Substitutions in a minibinder against a RelE/ParE family toxin

The starting design is a 64-residue, three-helix minibinder that sits against a mostly helical face of its target, a type II toxin-antitoxin system RelE/ParE family toxin. All structures and binding changes here are computed, and none has been checked by measurement.

Target: MIRSFRDKTSEAVSNGKAPKGFPADLVRAAQRKLFMIDNATELSDLRTPPGNRLEPLKGNRAGQHSIRINDQFRVCFRWADGQAEDVEITDYH

Starting binder: MKKYTKEERKEFFKYADEFMQEKFEKDPKAFKEFQKTAKELKKKYKNPFDAYKALVELFKKLNQ

The binder's first helix lays Phe13 against target Met36, Asn39 and Ala40, between salt bridges from Arg9 to target Asp45 and from Asp17 to target Arg32. All three helices converge on target Phe35, surrounding it with binder Met20, Phe34, Gln35, Ala38, Tyr52 and Leu55. On the second helix, binder Phe31 meets target Gln31, and Lys42 pairs with target Asp38. Each step begins from the best design so far.

Step 1 makes Q21K and Y52F, which are predicted to help binding. Binder Lys21 lies against target Arg32 as the glutamine did, and Phe52 keeps the tyrosine's contacts with target Phe35 and Asn39 without the hydroxyl. Binder Met20 gains target Met36, while Phe13 loses target Thr48. These small shifts do not clearly explain the gain. Both substitutions carry forward.

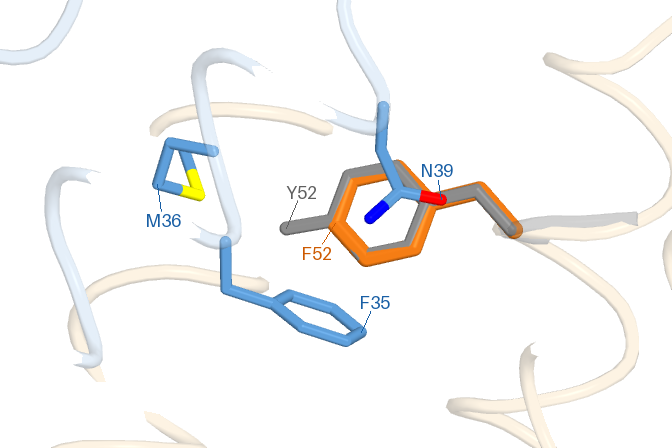
Y52F, with the old side chain in gray, the new one in orange, and target Phe35, Met36 and Asn39 in blue. Here and below, any dashes link polar atoms that lie close in one sampled model; the text counts only contacts that most of the models share.

In step 2, M20F and L55F are expected to make a much looser binder. Phe20 still reaches target Arg32 and Phe35 but gives up target Met36, and Phe55 loses the leucine's hold on target Phe35. Binder Phe31 and Gln35 also come away from that ring. The space around it may suit aliphatic chains better than extra rigid rings. The pair is dropped.

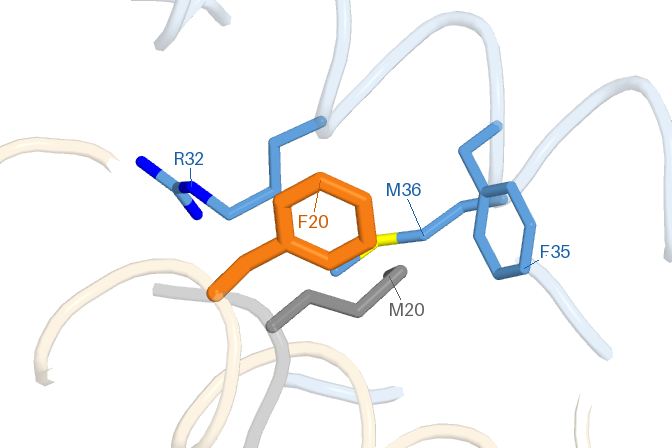
M20F beside target Arg32, Phe35 and Met36.

With F24Y and K42M in step 3, the modelled interaction loses a great deal of strength. Either ring at binder position 24 only grazes target Arg28. Lys42 had a salt bridge and a backbone hydrogen bond with target Asp38, and neutral methionine supplies neither. That loss is easy to see, but its effect cannot be separated here from that of the tyrosine. Neither is kept.

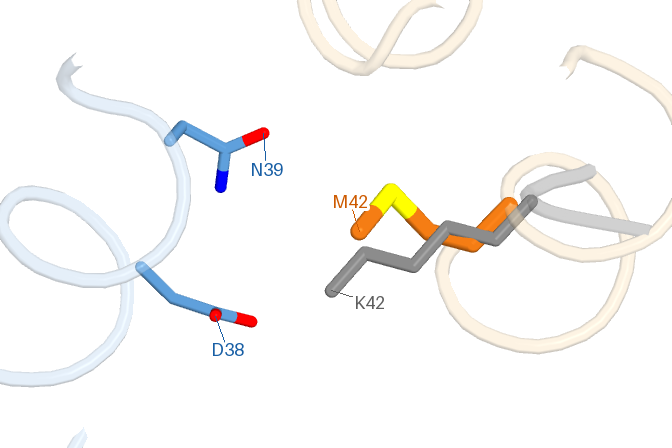
K42M near target Asp38 and Asn39, with the old binder laid onto the new pose.

In step 4, the predicted effect of F31L and L55I on binding is negative. Leu31 keeps target Gln31 but no longer reaches target Phe35, which Ile55 still touches. Binder Gln35 also leaves that ring, and Lys42 loses its hydrogen bond to the target backbone. Even conservative hydrophobic swaps seem able to disturb their neighbours, and both are discarded.

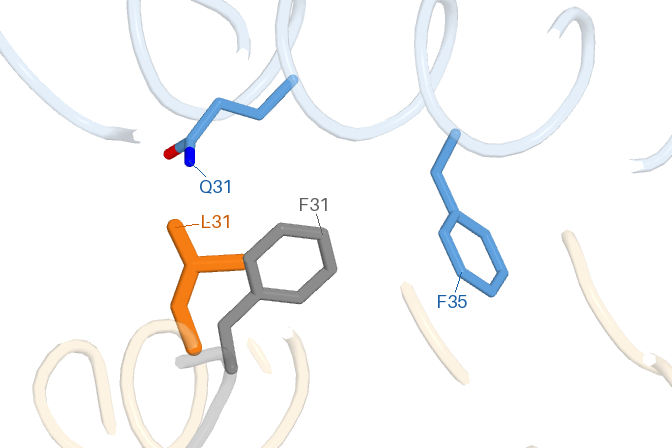
F31L beside target Gln31 and Phe35.

Step 5 makes F31P and K42M, which come out roughly binding-neutral in the prediction. Pro31 touches only target Gln31, and Met42 trades the bonds to target Asp38 for contact with target Met1. Binder Phe24 now settles against target Gln31 and Arg32, which may compensate. K42M can thus be tolerated, so the lost salt bridge alone is a poor explanation for step 3. The step 1 design stays.

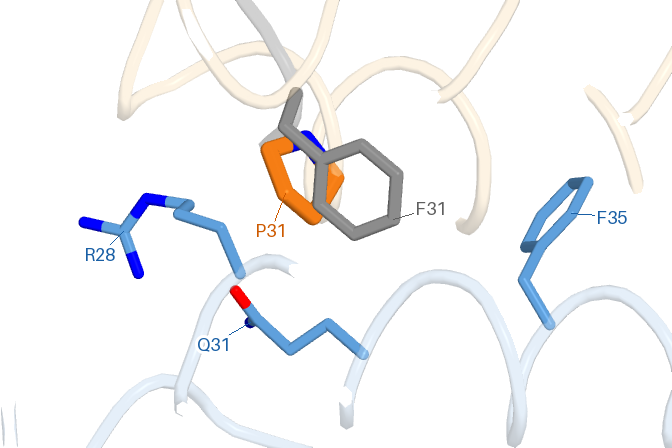
F31P with target Arg28, Gln31 and Phe35.

In step 6, K21P and E25K are predicted to make a far looser binder. Lys21 lay against target Arg32, and Glu25 brushed target Arg28, but the variant cannot be placed reliably, so its contacts are unknown. Proline may disrupt the first helix, and a lysine near target arginines may be repelled. Both are dropped.

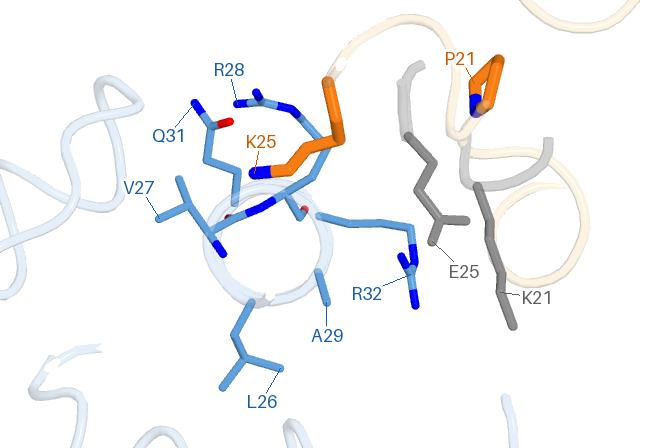
K21P and E25K near target Arg28, Gln31 and Arg32, with the variant laid onto the earlier design's pose.

With P28I and F31R in step 7, the computed interaction weakens. Pro28, in a binder loop, rested on target Arg28, whereas isoleucine finds no lasting partner. Arg31 hydrogen bonds to target Gln31 but loses target Phe35, as does binder Gln35. The new bond apparently does not make up for the altered loop and packing, and the variant is set aside.

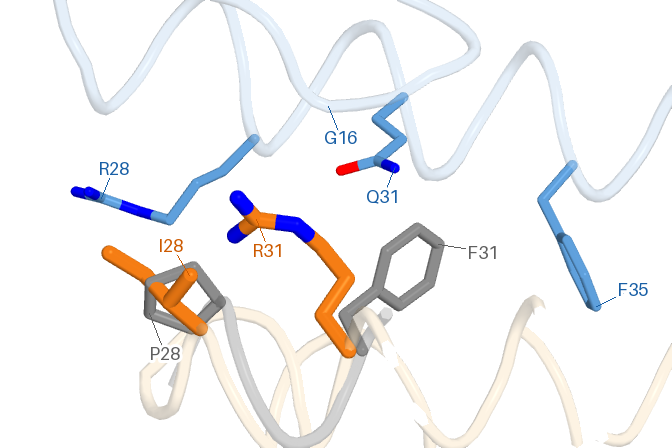
P28I and F31R with target Gly16, Arg28, Gln31 and Phe35.

In step 8, the predicted effect of M20L, Q35E, K42Q and F52Y is strongly negative. No trustworthy bound arrangement emerges. Binder Met20, Gln35 and Phe52 all bordered target Phe35, and Lys42 paired with target Asp38. Placing a charge beside that ring while removing a salt bridge could be costly, but no single substitution can be blamed. None is kept.

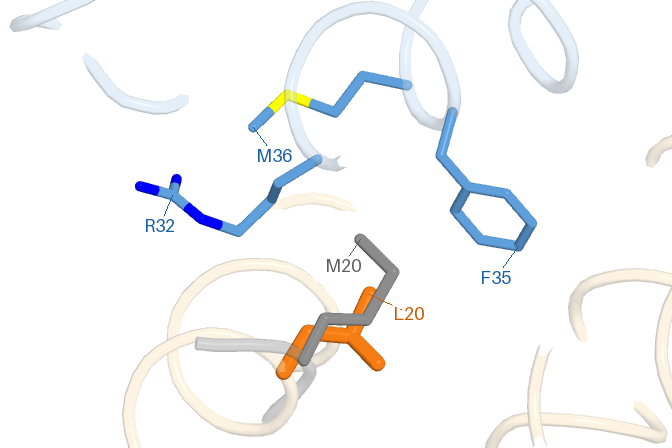
M20L with target Arg32, Phe35 and Met36.

Step 9 makes F31W, Q35L, F49L and F52Y, which are predicted to hinder binding. Trp31 leaves target Phe35 for target Arg28 and Arg32 and hydrogen bonds to target Gln31. Leu35 cannot make the glutamine's hydrogen bond to the backbone of target Ser14. Binder position 49 stays peripheral, and Tyr52 keeps the same partners. The larger ring's new contacts seem not to cover the losses, so the set is dropped.

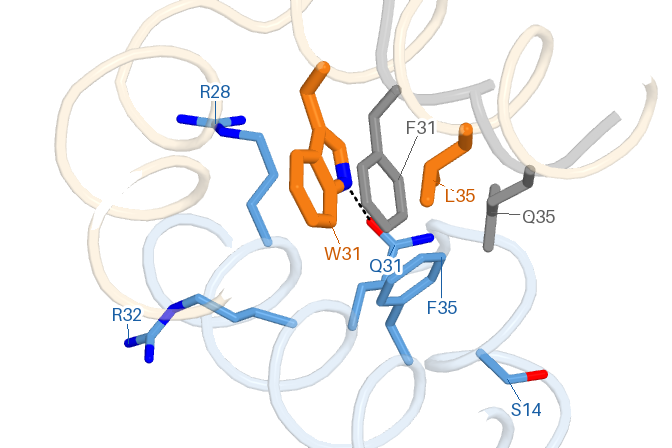
F31W and Q35L among target Ser14, Arg28, Gln31, Arg32 and Phe35.

In step 10, F13W, F24I, F31D and F34L are expected to make a looser binder. Trp13 keeps the old contacts and adds target Thr48, while Ile24 reaches target Gln31, Arg32 and Phe35. Asp31 replaces ring packing with a hydrogen bond to target Gln31. Leu34 still touches target Phe35, but binder Phe52 no longer does. Thinner aromatic cover there may be the cost. Nothing carries forward.

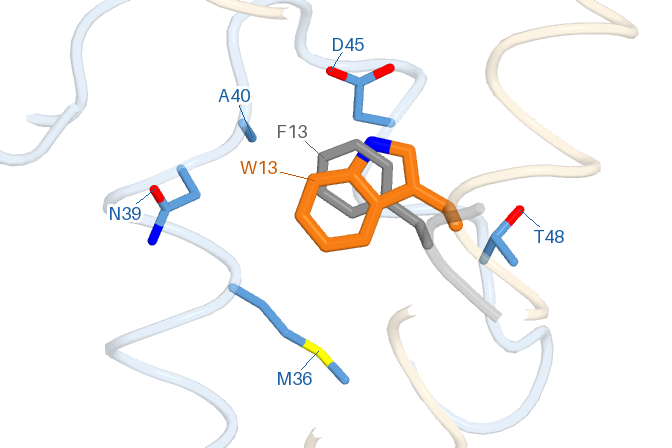
F13W against target Met36, Asn39, Ala40, Asp45 and Thr48.

With R9K and F31Y in step 11, the modelled interaction loses much of its strength. Lys9 keeps the bonds to target Thr41 and Asp45 and even adds a salt bridge to target Glu42. Tyr31 touches only target Gln31, binder Gln35 slips off target Phe35, and Phe13 loses target Asn39. The contacts do not readily explain so large a drop, and the pair is discarded.

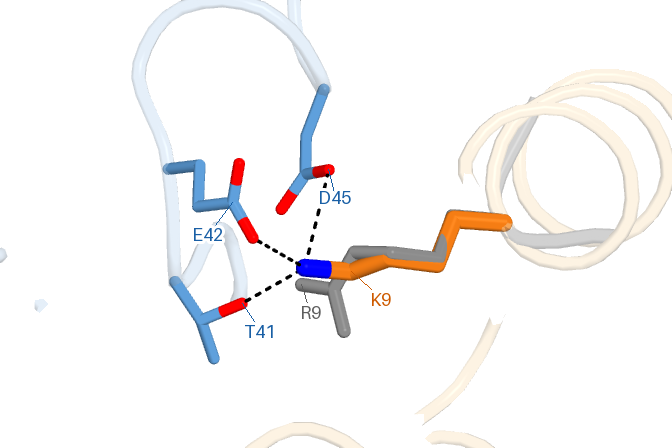
R9K beside target Thr41, Glu42 and Asp45.

In step 12, the predicted effect of A38N and F52Y is positive. Asn38 keeps the alanine's contact with target Phe35, and its amide adds a hydrogen bond to target Asn39. Tyr52 has the same partners as the phenylalanine. The new bond, a polar match beside a hydrophobic patch, is a plausible cause, though it is not tested alone. This becomes the best design so far.

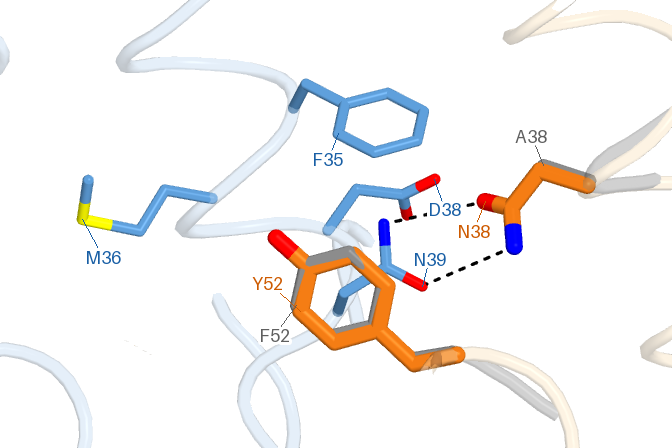
A38N and F52Y with target Phe35, Met36, Asp38 and Asn39.

Step 13 makes R9N and K14N, which are predicted to hinder binding severely. Arg9 hydrogen bonded to target Thr41 and paired with target Glu42 and Asp45, whereas short, neutral Asn9 hardly reaches even the aspartate. Asn14 makes closer contact with target Thr48 and Pro49, but leaving the acidic patch without its partner probably outweighs that. Both are dropped.

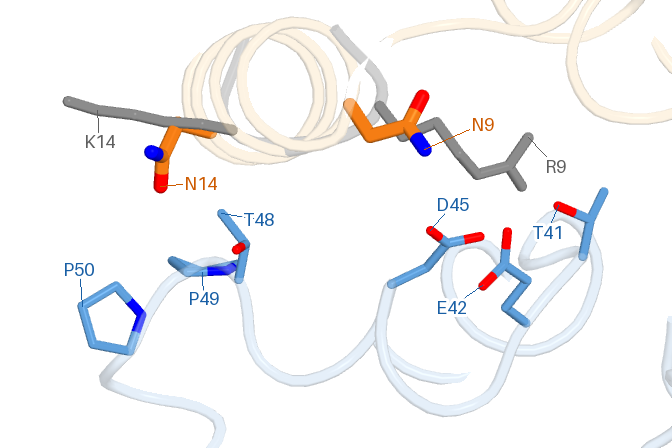
R9N and K14N with target Thr41, Glu42, Asp45, Thr48 and Pro49.

In step 14, K10S, F31Y, N47D and Y52F are expected to make a tighter binder. Ser10 adds a hydrogen bond to target Thr48, which the lysine simply leaned on. Tyr31 keeps target Gln31 and Phe35, extends to target Ser14 and Gly16, and hydrogen bonds to that serine's backbone. Binder Asp47 has no stable target partner, and Phe52 keeps the tyrosine's contacts. Binder Asp17 also gains a salt bridge to target Lys33. Tyr31 lacked its backbone bond in step 11, so its fit appears to depend on the surrounding sequence. All four carry forward, with the credit undivided.

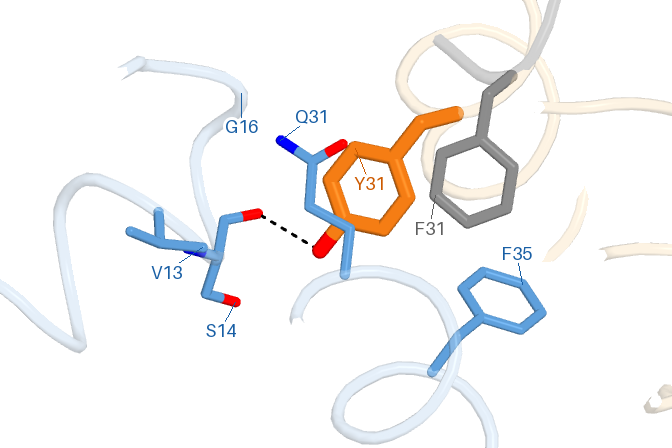
F31Y among target Val13, Ser14, Gly16, Gln31 and Phe35.

With F13Y, K21E, Y31F and N38M in step 15, the computed interaction weakens sharply. Tyr13 hydrogen bonds to target Asp45 but loses target Asn39 and Ala40, while Glu21 stays against target Arg32. Phe31 gives up target Ser14 and Gly16, and Met38 touches target Asn39 without hydrogen bonding to it. Losing these recently gained bonds may contribute, as may the altered fit at binder position 13. None is kept.

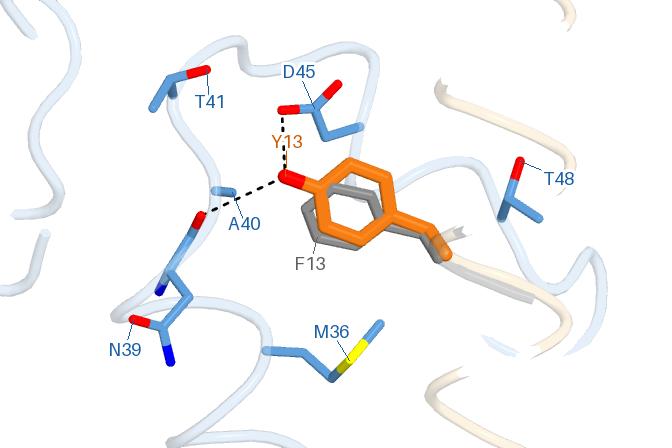
F13Y with target Met36, Asn39, Ala40 and Asp45.

In step 16, the predicted effect of S10K and Y31L is strongly negative. Lys10 touches target Thr48 without the serine's hydrogen bond. Leu31 keeps target Gln31 and picks up target Arg28 but leaves target Ser14, Gly16 and Phe35. Binder Phe52 also loses that ring. This suggests that Ser10, Tyr31 or both matter to the best design so far, which stays unchanged.

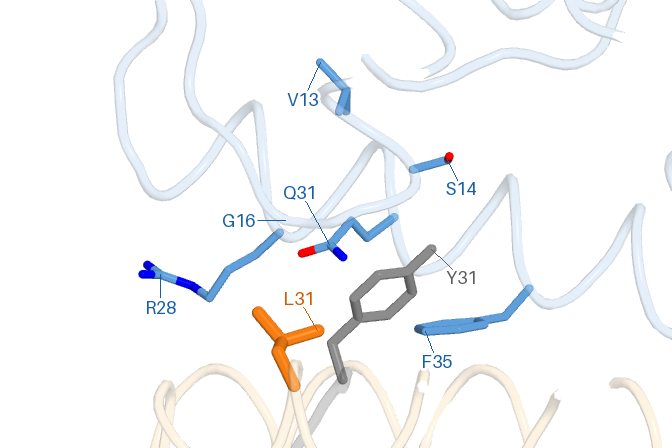
Y31L with target Ser14, Gly16, Arg28, Gln31 and Phe35.

Step 17 makes M20F and F52Y, which are predicted to hinder binding. Met20 spanned target Arg32, Phe35 and Met36, but Phe20 meets only the ring. Tyr52 keeps the same contacts, while binder Asp17 loses target Lys33. Together with step 2, this suggests that flexible methionine fits the spot better, although M20F never appears alone. The pair is dropped.

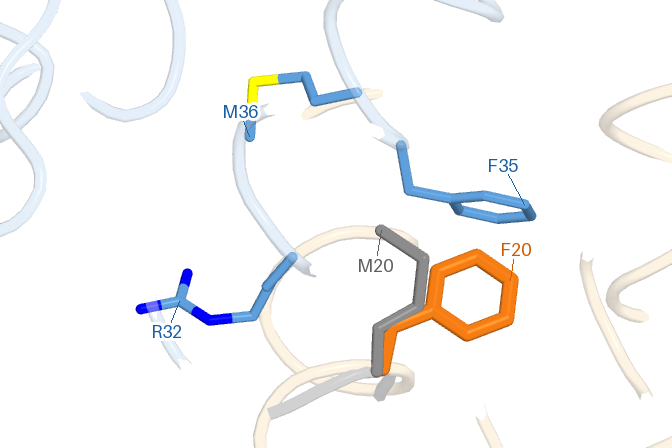
M20F against target Arg32, Phe35 and Met36.

In step 18, F24H and F34R are expected to make a far looser binder. His24 leaves target Arg32 and hydrogen bonds to target Gln31 and the backbone of target Arg28. Arg34 finds no steady partner where the phenylalanine lay against target Phe35, and binder Asp17 again loses target Lys33. New bonds at the rim probably cannot repay replacing a central hydrophobic residue with a charge. Neither is kept.

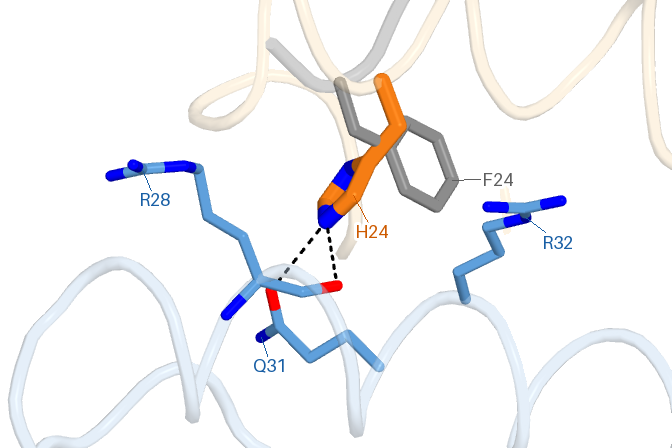
F24H beside target Arg28, Gln31 and Arg32.

The best design overall comes from step 14 and differs from the start by K10S, Q21K, F31Y, A38N, N47D and Y52F. It is predicted to bind far better than the starting design, with a confidently modelled interface.

Final binder: MKKYTKEERSEFFKYADEFMKEKFEKDPKAYKEFQKTNKELKKKYKDPFDAFKALVELFKKLNQ

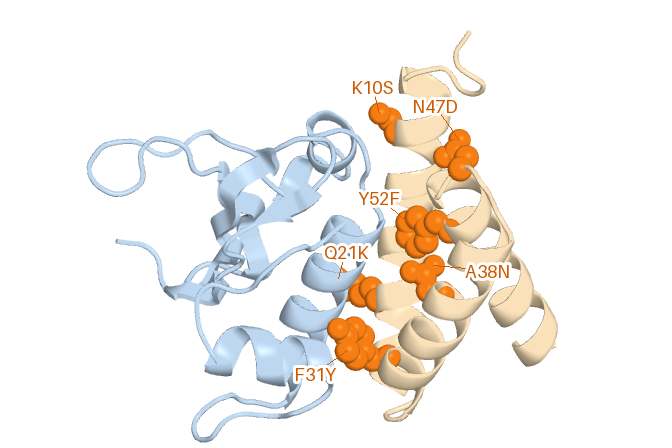
The final complex, with the target in pale blue, the binder in pale orange, and side chains that differ from the start as orange spheres.

The predictions favor a binder that encloses target Phe35 in mostly hydrophobic side chains: flexible Met20, aromatic Phe34, aliphatic Leu55 and a ring at position 52, where both phenylalanine and tyrosine appear in improved designs. Binder Phe13 covers the neighbouring patch at target Met36, Asn39 and Ala40.

Around that centre they favor complementary charges, with Arg9 facing target Glu42 and Asp45, and Asp17 facing target Arg32 and Lys33. Binder Lys42 pairs with target Asp38 but is replaceable in at least one context. The favored designs also add hydrogen bonds while preserving packing: Ser10 to target Thr48, Asn38 to target Asn39, and Tyr31 to the backbone of target Ser14.

The predictions argue against rings at binder positions 20 and 55, a charge at 34, a short neutral residue at 9, proline at 21 in the first helix, and trading packing around target Phe35 for a hydrogen bond to target Gln31. Since every step changes several residues together, these preferences are inferences from combinations.